Fitting a minibinder to ribonuclease H

The binder in this story covers a patch of bacterial ribonuclease H made up of the N-terminal tail, several strands, and nearby loops and helices. It is a mixed surface, with oily side chains lying among lysines and arginines.

The target sequence: MENMMKVTIYTDGACSGNPGAGGWAAVLMVADRKKEISGYEATTTNNRMELQAVIEALKCLKFSCEVDLYSDSAYVVNAFKQNWLGNWQKNGWKNAAKQDVSNKDQWQELLRLSKLHRITWHKVRGHSDNIYNNRCDELAVAAYKEAGKASKTGEK

The starting minibinder, 85 residues long: MKEIKIYYKDKNPPEEKKRLAEEVKKWVEKIKREYPDLELEERRFLLKLEDGKFFIVEMYLAEDGTIIAFVSEADSEEDVIDFNQ

The two are predicted to dock like this:
Amino acid sequence: MENMMKVTIYTDGACSGNPGAGGWAAVLMVADRKKEISGYEATTTNNRMELQAVIEALKCLKFSCEVDLYSDSAYVVNAFKQNWLGNWQKNGWKNAAKQDVSNKDQWQELLRLSKLHRITWHKVRGHSDNIYNNRCDELAVAAYKEAGKASKTGEK
Amino acid sequence: MKEIKIYYKDKNPPEEKKRLAEEVKKWVEKIKREYPDLELEERRFLLKLEDGKFFIVEMYLAEDGTIIAFVSEADSEEDVIDFNQ
């Protein structure tokens, strides 16, 4: 009897400033198959791009899966390992200043998606030799740089 | 555990439907045991059997608390990732 299907996901976000033009990317792998996805936002932050990468990757999954998810973002990984989301649900999504937590919109969507799967969160160190994390960084940076070129020339 | 009722969507169901139903029930029990935090209601699963065949299991929660599972034969495990997006 087999367990749920297993998927490996690497994600990364990049941003030219804070705020600035940013990109997100993910690499999804099952068995011997691989899918790369990416996108951009004209004005965003690094943390929003890190979150968006995970959101878009999980949206690619058509069935409940056992997921090994790798991110170099402590912001993303610690939210799940330290149960920030559980605490936010109890306190109405407020920070210490009694204001809505940053990126509440993305956190709520990510929480919904994360409940569909059995996810193990892995922290990847920055400047690692991990080829898939490096690939995500290349894709994320390329996404917003290509969008900048198209915007300047009027190309789609 | 809630009762699980199993229905087959295929016009030409597998020869051993009774055995398949038992395997689906065993699989649901195993998943619930090994992934206790995973909610099984309103979920889709790709189930691989020992003979190499794949089945789609779509689970729903009925108003009386019964879990309803619709089972159909799948063509390929390639469907877990949406490659056509």
């Amino acid at each position: 009897m087999e367990n749920m299907m297993k998927v490996t996901i690497y994600t990364d976000g990049a941003c030219s400033g804070n705020p600035g033009a940013g990109g997100w990317a993910a690499v999804l792998m099952v068995a011997d198959r691989k899918k790369e996805i990416s996108g951009y936002e004209a004005t965003t932050t690094n943390n929003r791009m890190e979150l968006q990468a995970v959101i878009e990757a999980l949206k690619c999954l058509k069935f409940s899966c056992e997921v090994d998810l790798y991110s170099d973002s402590a912001y993303v990984v610690n939210a799940f390992k330290q149960n920030w989301l559980g605490n936010w649900q109890k306190n109405g999504w407020k920070n210490a200043a009694k204001q809505d937590v940053s990126n509440k919109d993305q956190w709520q969507e990510l929480l919904r998606l994360s409940k569909l799967h059995r996810i193990t969160w892995h922290k990847v160190r920055g400047h690692s030799d991990n080829i898939y994390n490096n690939r995500c960084d290349e894709l994320a940076v390329a996404a917003y740089k290509e969008a900048g070129k198209a915007s300047k020339t009027g190309e789609k | 555990m809630k009762e699980i009722k199993i229905y087959y969507k295929d016009k030409n169901p597998p020869e051993e439907k009774k055995r398949l139903a038992e395997e689906v029930k065993k699989w649901v029990e195993k998943i619930k045991r090994e992934y206790p935090d995973l909610e099984l209601e309103e979920r889709r699963f790709l189930l691989k059997l020992e003979d190499g065949k794949f089945f789609i299991v779509e689970m729903y929660l009925a108003e009386d608390g019964t879990i309803i599972a619709f089972v159909s034969e799948a063509d390929s495990e390639e469907d877990v990732i949406d490659f056509n997006q």

Every structure here is predicted and every binding outcome inferred from those predictions, with nothing measured. Each design mutates the best binder so far, called the baseline, and its mutations carry forward only if it improves on that baseline.

The Ile31Val+Val80Ala variant shows poorer predicted binding. The binder's Val80, in a loop, nestles against target Met5, Val30, Phe63 and Cys65, while its Ile31, in the first helix, only grazes target Met4. The variant has no reliable docked position. Alanine may be too small for that oily patch, though the mutations cannot be separated.

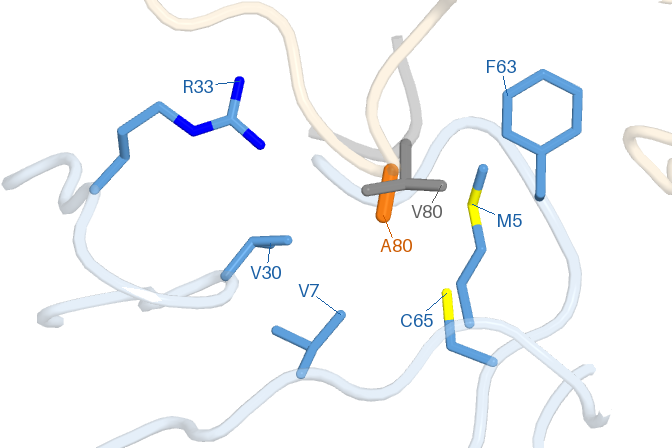
Val80Ala, with the old side chain gray, the new one orange, and target residues including Met5, Val30 and Phe63 blue. The close-ups each come from a single predicted structure, whose polar contacts are dashed; the discussion ignores those that don't recur across predictions.

Against the same baseline, Leu46Gln+Val80Asp lowers predicted affinity. Leu46, on the binder's second strand, shares target Met5 and Phe63 with binder Val80. With both made polar, no convincing complex forms, plausibly because burying an amide or a charge against hydrocarbon is costly.

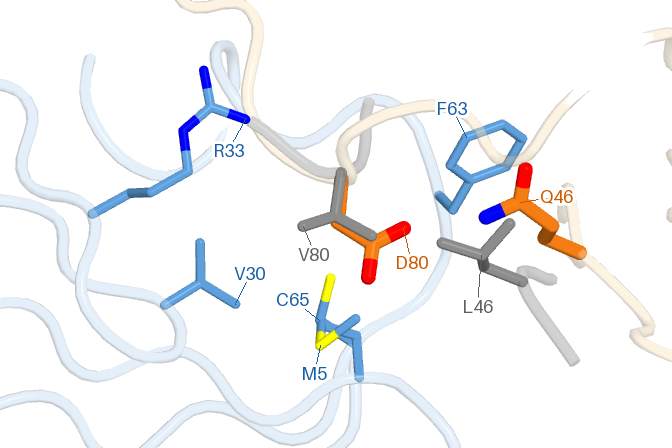
Leu46Gln+Val80Asp beside target Met5, Val30, Phe63 and Cys65.

Phe83Glu makes a roughly equivalent binder in the model, so the baseline stays. This loop phenylalanine rests against target Arg33 and Lys35, whereas glutamate forms a salt bridge with that lysine. Charge pairing seems to compensate for the lost ring.

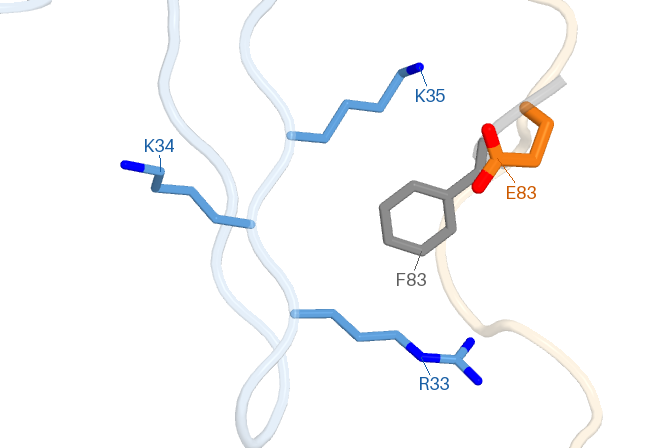
Phe83Glu with target Arg33, Lys34 and Lys35.

With Lys48Leu+Glu78Arg, the modelled complex seems more loosely bound. The binder's strand residue Lys48 touches target Glu2, and its loop residue Glu78 has no steady partner. Afterward, the docking is uncertain. Arginine might be unwelcome near this positively charged surface, but either mutation could be responsible.

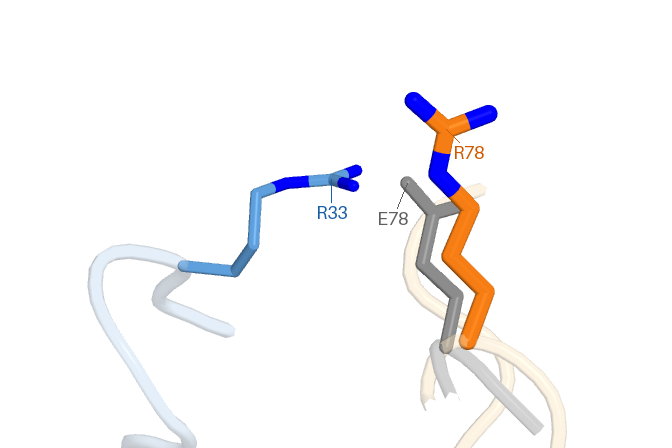
Glu78Arg with target Arg33.

Ile81Leu is predicted to reduce affinity. The binder's Ile81 reaches from its loop to target Leu28, Val30 and Lys35, and with leucine no dependable arrangement emerges. The two side chains are the same size but branch differently, which suggests that shape matters here as well as oiliness.

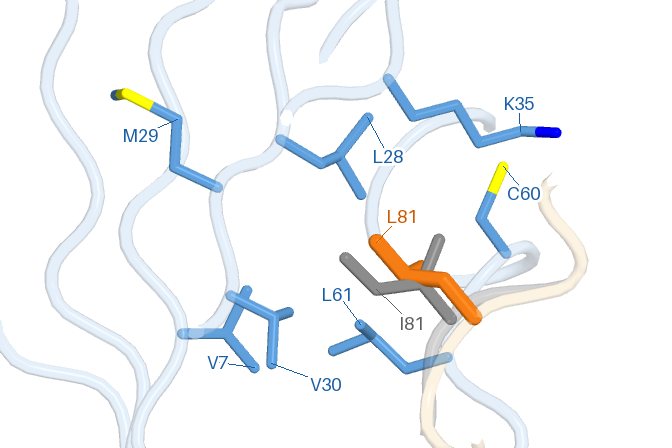
Ile81Leu among target Leu28, Val30, Lys35 and Leu61.

Val80Leu+Ile81Met renders the binder less sticky in the prediction. The original loop pair covers hydrophobic target residues including Leu28, Val30 and Phe63, while the variant cannot be placed with confidence. Both replacements are still oily, so their longer reach may be the trouble.

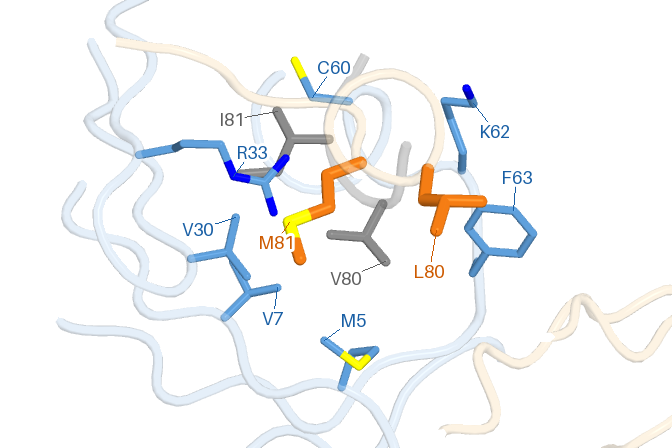
Val80Leu+Ile81Met laid onto the baseline's pose, near target Met5, Val30 and Phe63.

The Arg43Phe+Phe83Trp variant shows better predicted binding. Binder loop position 43 trades target Leu116 for Met4 and Ser64. The new tryptophan keeps target Arg33 and Lys35 and adds Val30 and Lys34, perhaps because its broader ring spans more of these strands. Binder Glu41 also gains a salt bridge to target Lys115. Neither mutation can claim the credit alone, and both enter the baseline.

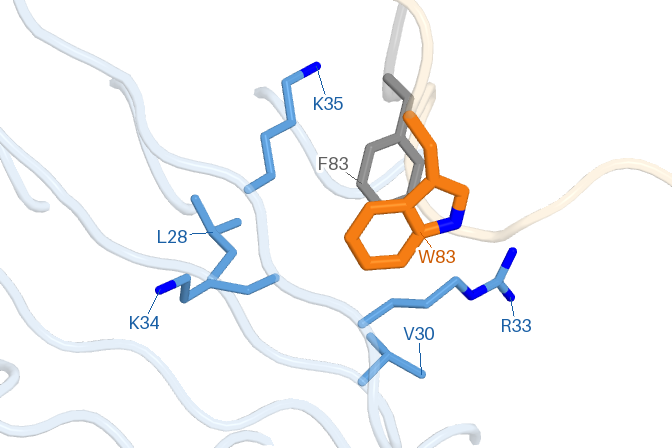
Phe83Trp with target Val30, Arg33, Lys34 and Lys35.

From this new baseline, Leu47Phe greatly raises predicted affinity and is kept. The leucine, on the second strand, has no lasting target contact, but phenylalanine reaches target Met1 and Asn3. The binder shifts, bringing its Leu20, Val24 and Trp27 against target Asn3, Met1 and His117, respectively, while its Lys30 loses a hydrogen bond. The ring appears to give the target's tail a surface to settle on.

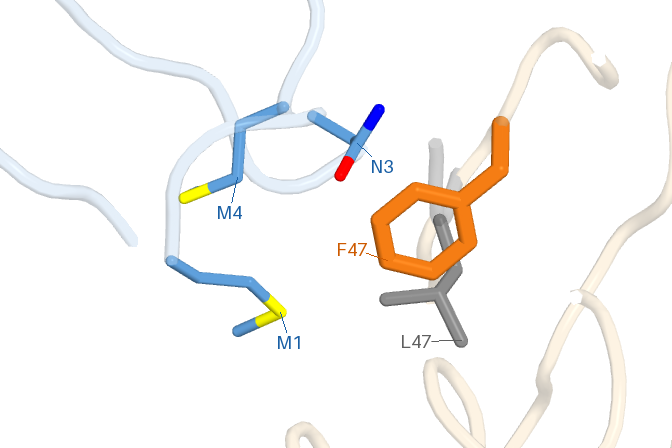
Leu47Phe near target Met1, Asn3 and Met4, with the old binder laid onto the new pose.

Relative to that baseline, Phe54His+Glu73Ile makes a better predicted binder, and both mutations carry forward. Binder position 54, on the third strand, gives up its contact with target Met5, and position 73, on the fourth, has no steady partner before or after. Elsewhere, binder Glu42 gains a salt bridge to target Arg112 and binder Lys48 meets target Met5, while other contacts lapse. The mutated residues' own contacts do not explain the gain.

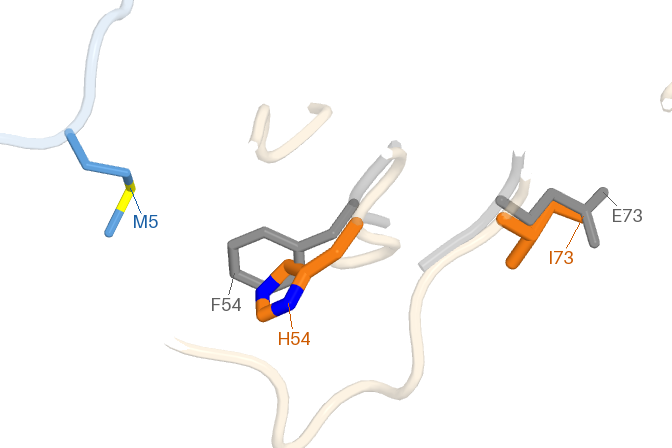
Phe54His+Glu73Ile with target Met5.

With Trp27Ile+Val80Phe, the computed complex seems far more loosely bound. The binder's helical Trp27 spans target Met1, Met4, Leu116 and His117, and its Val80 sits against target Met5, Phe63 and Cys65. The variant finds no clear docking position. Isoleucine may span too little, phenylalanine may crowd its site, or both.

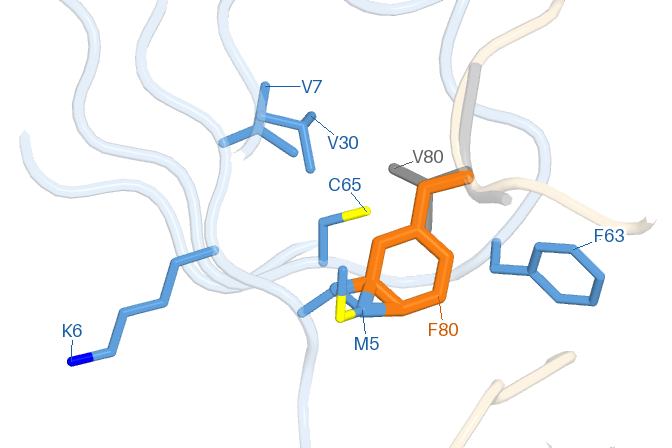
Val80Phe among target Met5, Val30, Phe63 and Cys65.

Leu20Lys+Tyr35Arg is predicted to reduce affinity sharply. On the binder's helix, position 20 swaps contact with target Asn3 for a salt bridge to target Glu2. In the following loop, binder Tyr35 lies against target Lys115 and hydrogen-bonds to it, whereas arginine holds on to nothing, possibly repelled by that lysine. The added salt bridge does not rescue the design.

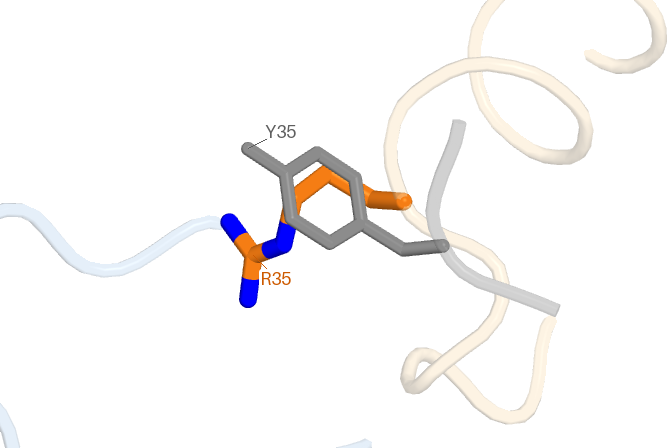
Tyr35Arg, with the old binder laid onto the new pose and no target residue close enough to draw.

Phe47Met+Ile81Tyr renders the modelled binder much less sticky. In the baseline, binder Phe47 meets target Met1 and Asn3, and binder Ile81 meets target Leu28, Val30 and Leu61. No trustworthy complex remains after the change. Losing a ring at one site and forcing one into the other are both plausible causes.

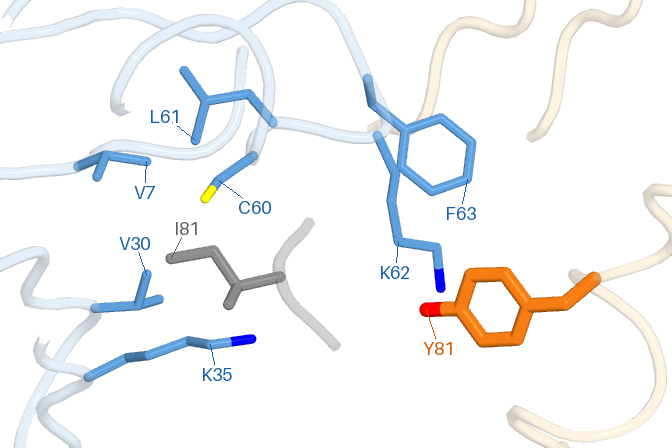
Ile81Tyr laid onto the baseline's pose, near target Val30, Lys35 and Leu61.

The Lys48Val variant shows far poorer predicted binding. Binder Lys48 now lies along target Met5, which valine hardly reaches, and binder Leu46 loses that methionine too. Lysine's long, unbranched stem probably serves as a packing surface, a reading that also fits the earlier design containing Lys48Leu.

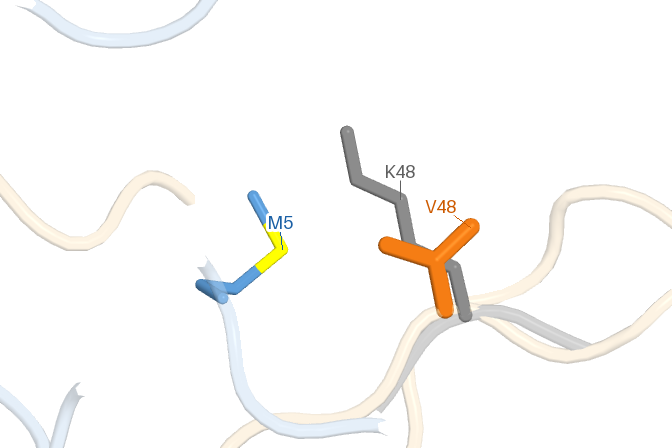
Lys48Val with target Met5.

Compared with the baseline, Glu34Lys+Phe45Lys greatly lowers expected affinity. The binder's helical Glu34 only brushes target Lys115, while its strand residue Phe45 presses on target Met1 and Ser64. The variant's placement is unresolved. The missing ring may matter, as may the extra positive charge facing a lysine-rich target.

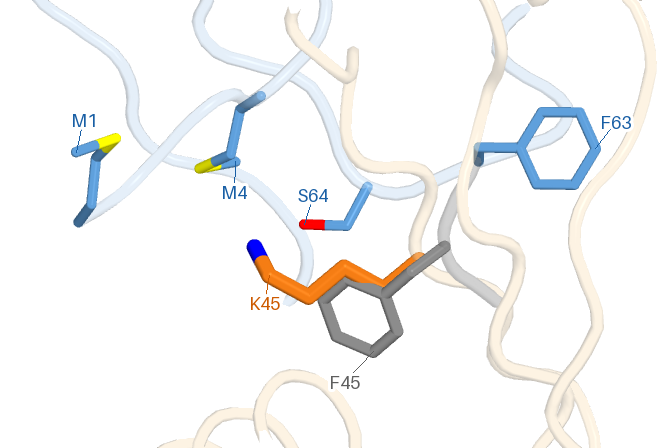
Phe45Lys with target Met1, Met4, Phe63 and Ser64.

Glu42Gln+Phe45Met makes a much poorer binder in the model. Neutral glutamine in the binder's loop loses the salt bridge to target Arg112 and only skims target Leu116. Methionine leaves target Met1 and Ser64 for a faint touch on Phe63. Both swaps look mild, yet each removes an interaction, so the blame cannot be assigned.

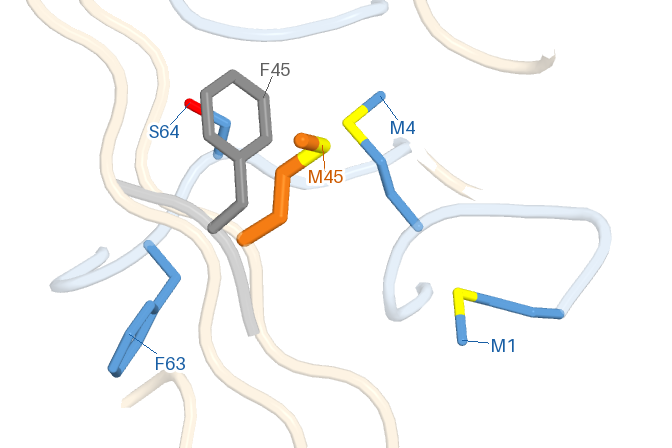
Phe45Met with target Met1, Met4, Phe63 and Ser64.

With Val24Trp+Trp27Gln, the predicted complex seems much more loosely bound. Both helix positions rest on target Met1 in the baseline and scarcely reach it afterward, and glutamine also forfeits target Met4, Leu116 and His117. A tryptophan one helical turn away apparently cannot stand in for the original.

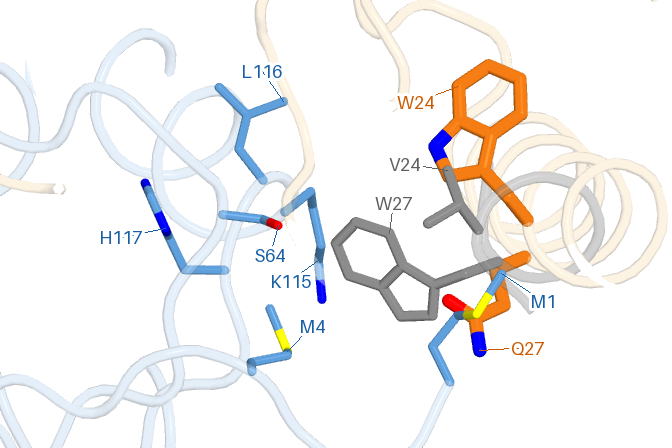
Val24Trp+Trp27Gln with target Met1, Met4, Leu116 and His117.

The best design overall carries Arg43Phe+Leu47Phe+Phe54His+Glu73Ile+Phe83Trp and is predicted to bind far better than the starting binder.

Its sequence: MKEIKIYYKDKNPPEEKKRLAEEVKKWVEKIKREYPDLELEEFRFLFKLEDGKHFIVEMYLAEDGTIIAFVSIADSEEDVIDWNQ

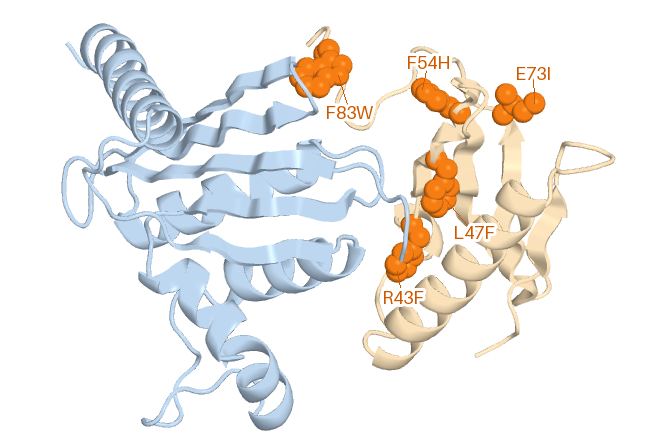
The whole final complex, with the target pale blue, the binder pale orange, and side chains that differ from the start as orange spheres.

The predictions favor a binder that offers aromatic rings to the target's N-terminal tail. Binder Phe47 has the clearest support, since it brings a large gain alone. Its Trp27 and Phe45 also look worth keeping, although they change only alongside other mutations. At target Met5 and Phe63, the models prefer the binder's oily Leu46, with its long Lys48 helping to cover the methionine.

In the binder's C-terminal loop, they favor the compact, beta-branched Val80 and Ile81. Every design altering either fares worse, even Ile81Leu alone. Binder position 83 is more forgiving, tolerating glutamate and holding tryptophan in the best design. That design also meets target Arg112 and Lys62 with its acidic Glu42 and Glu78, and target Lys115 with its Tyr35. The predictions argue against reshaping the hydrophobic loop pair, removing the rings along the target's tail, or pointing new positive charges at the target's basic side chains.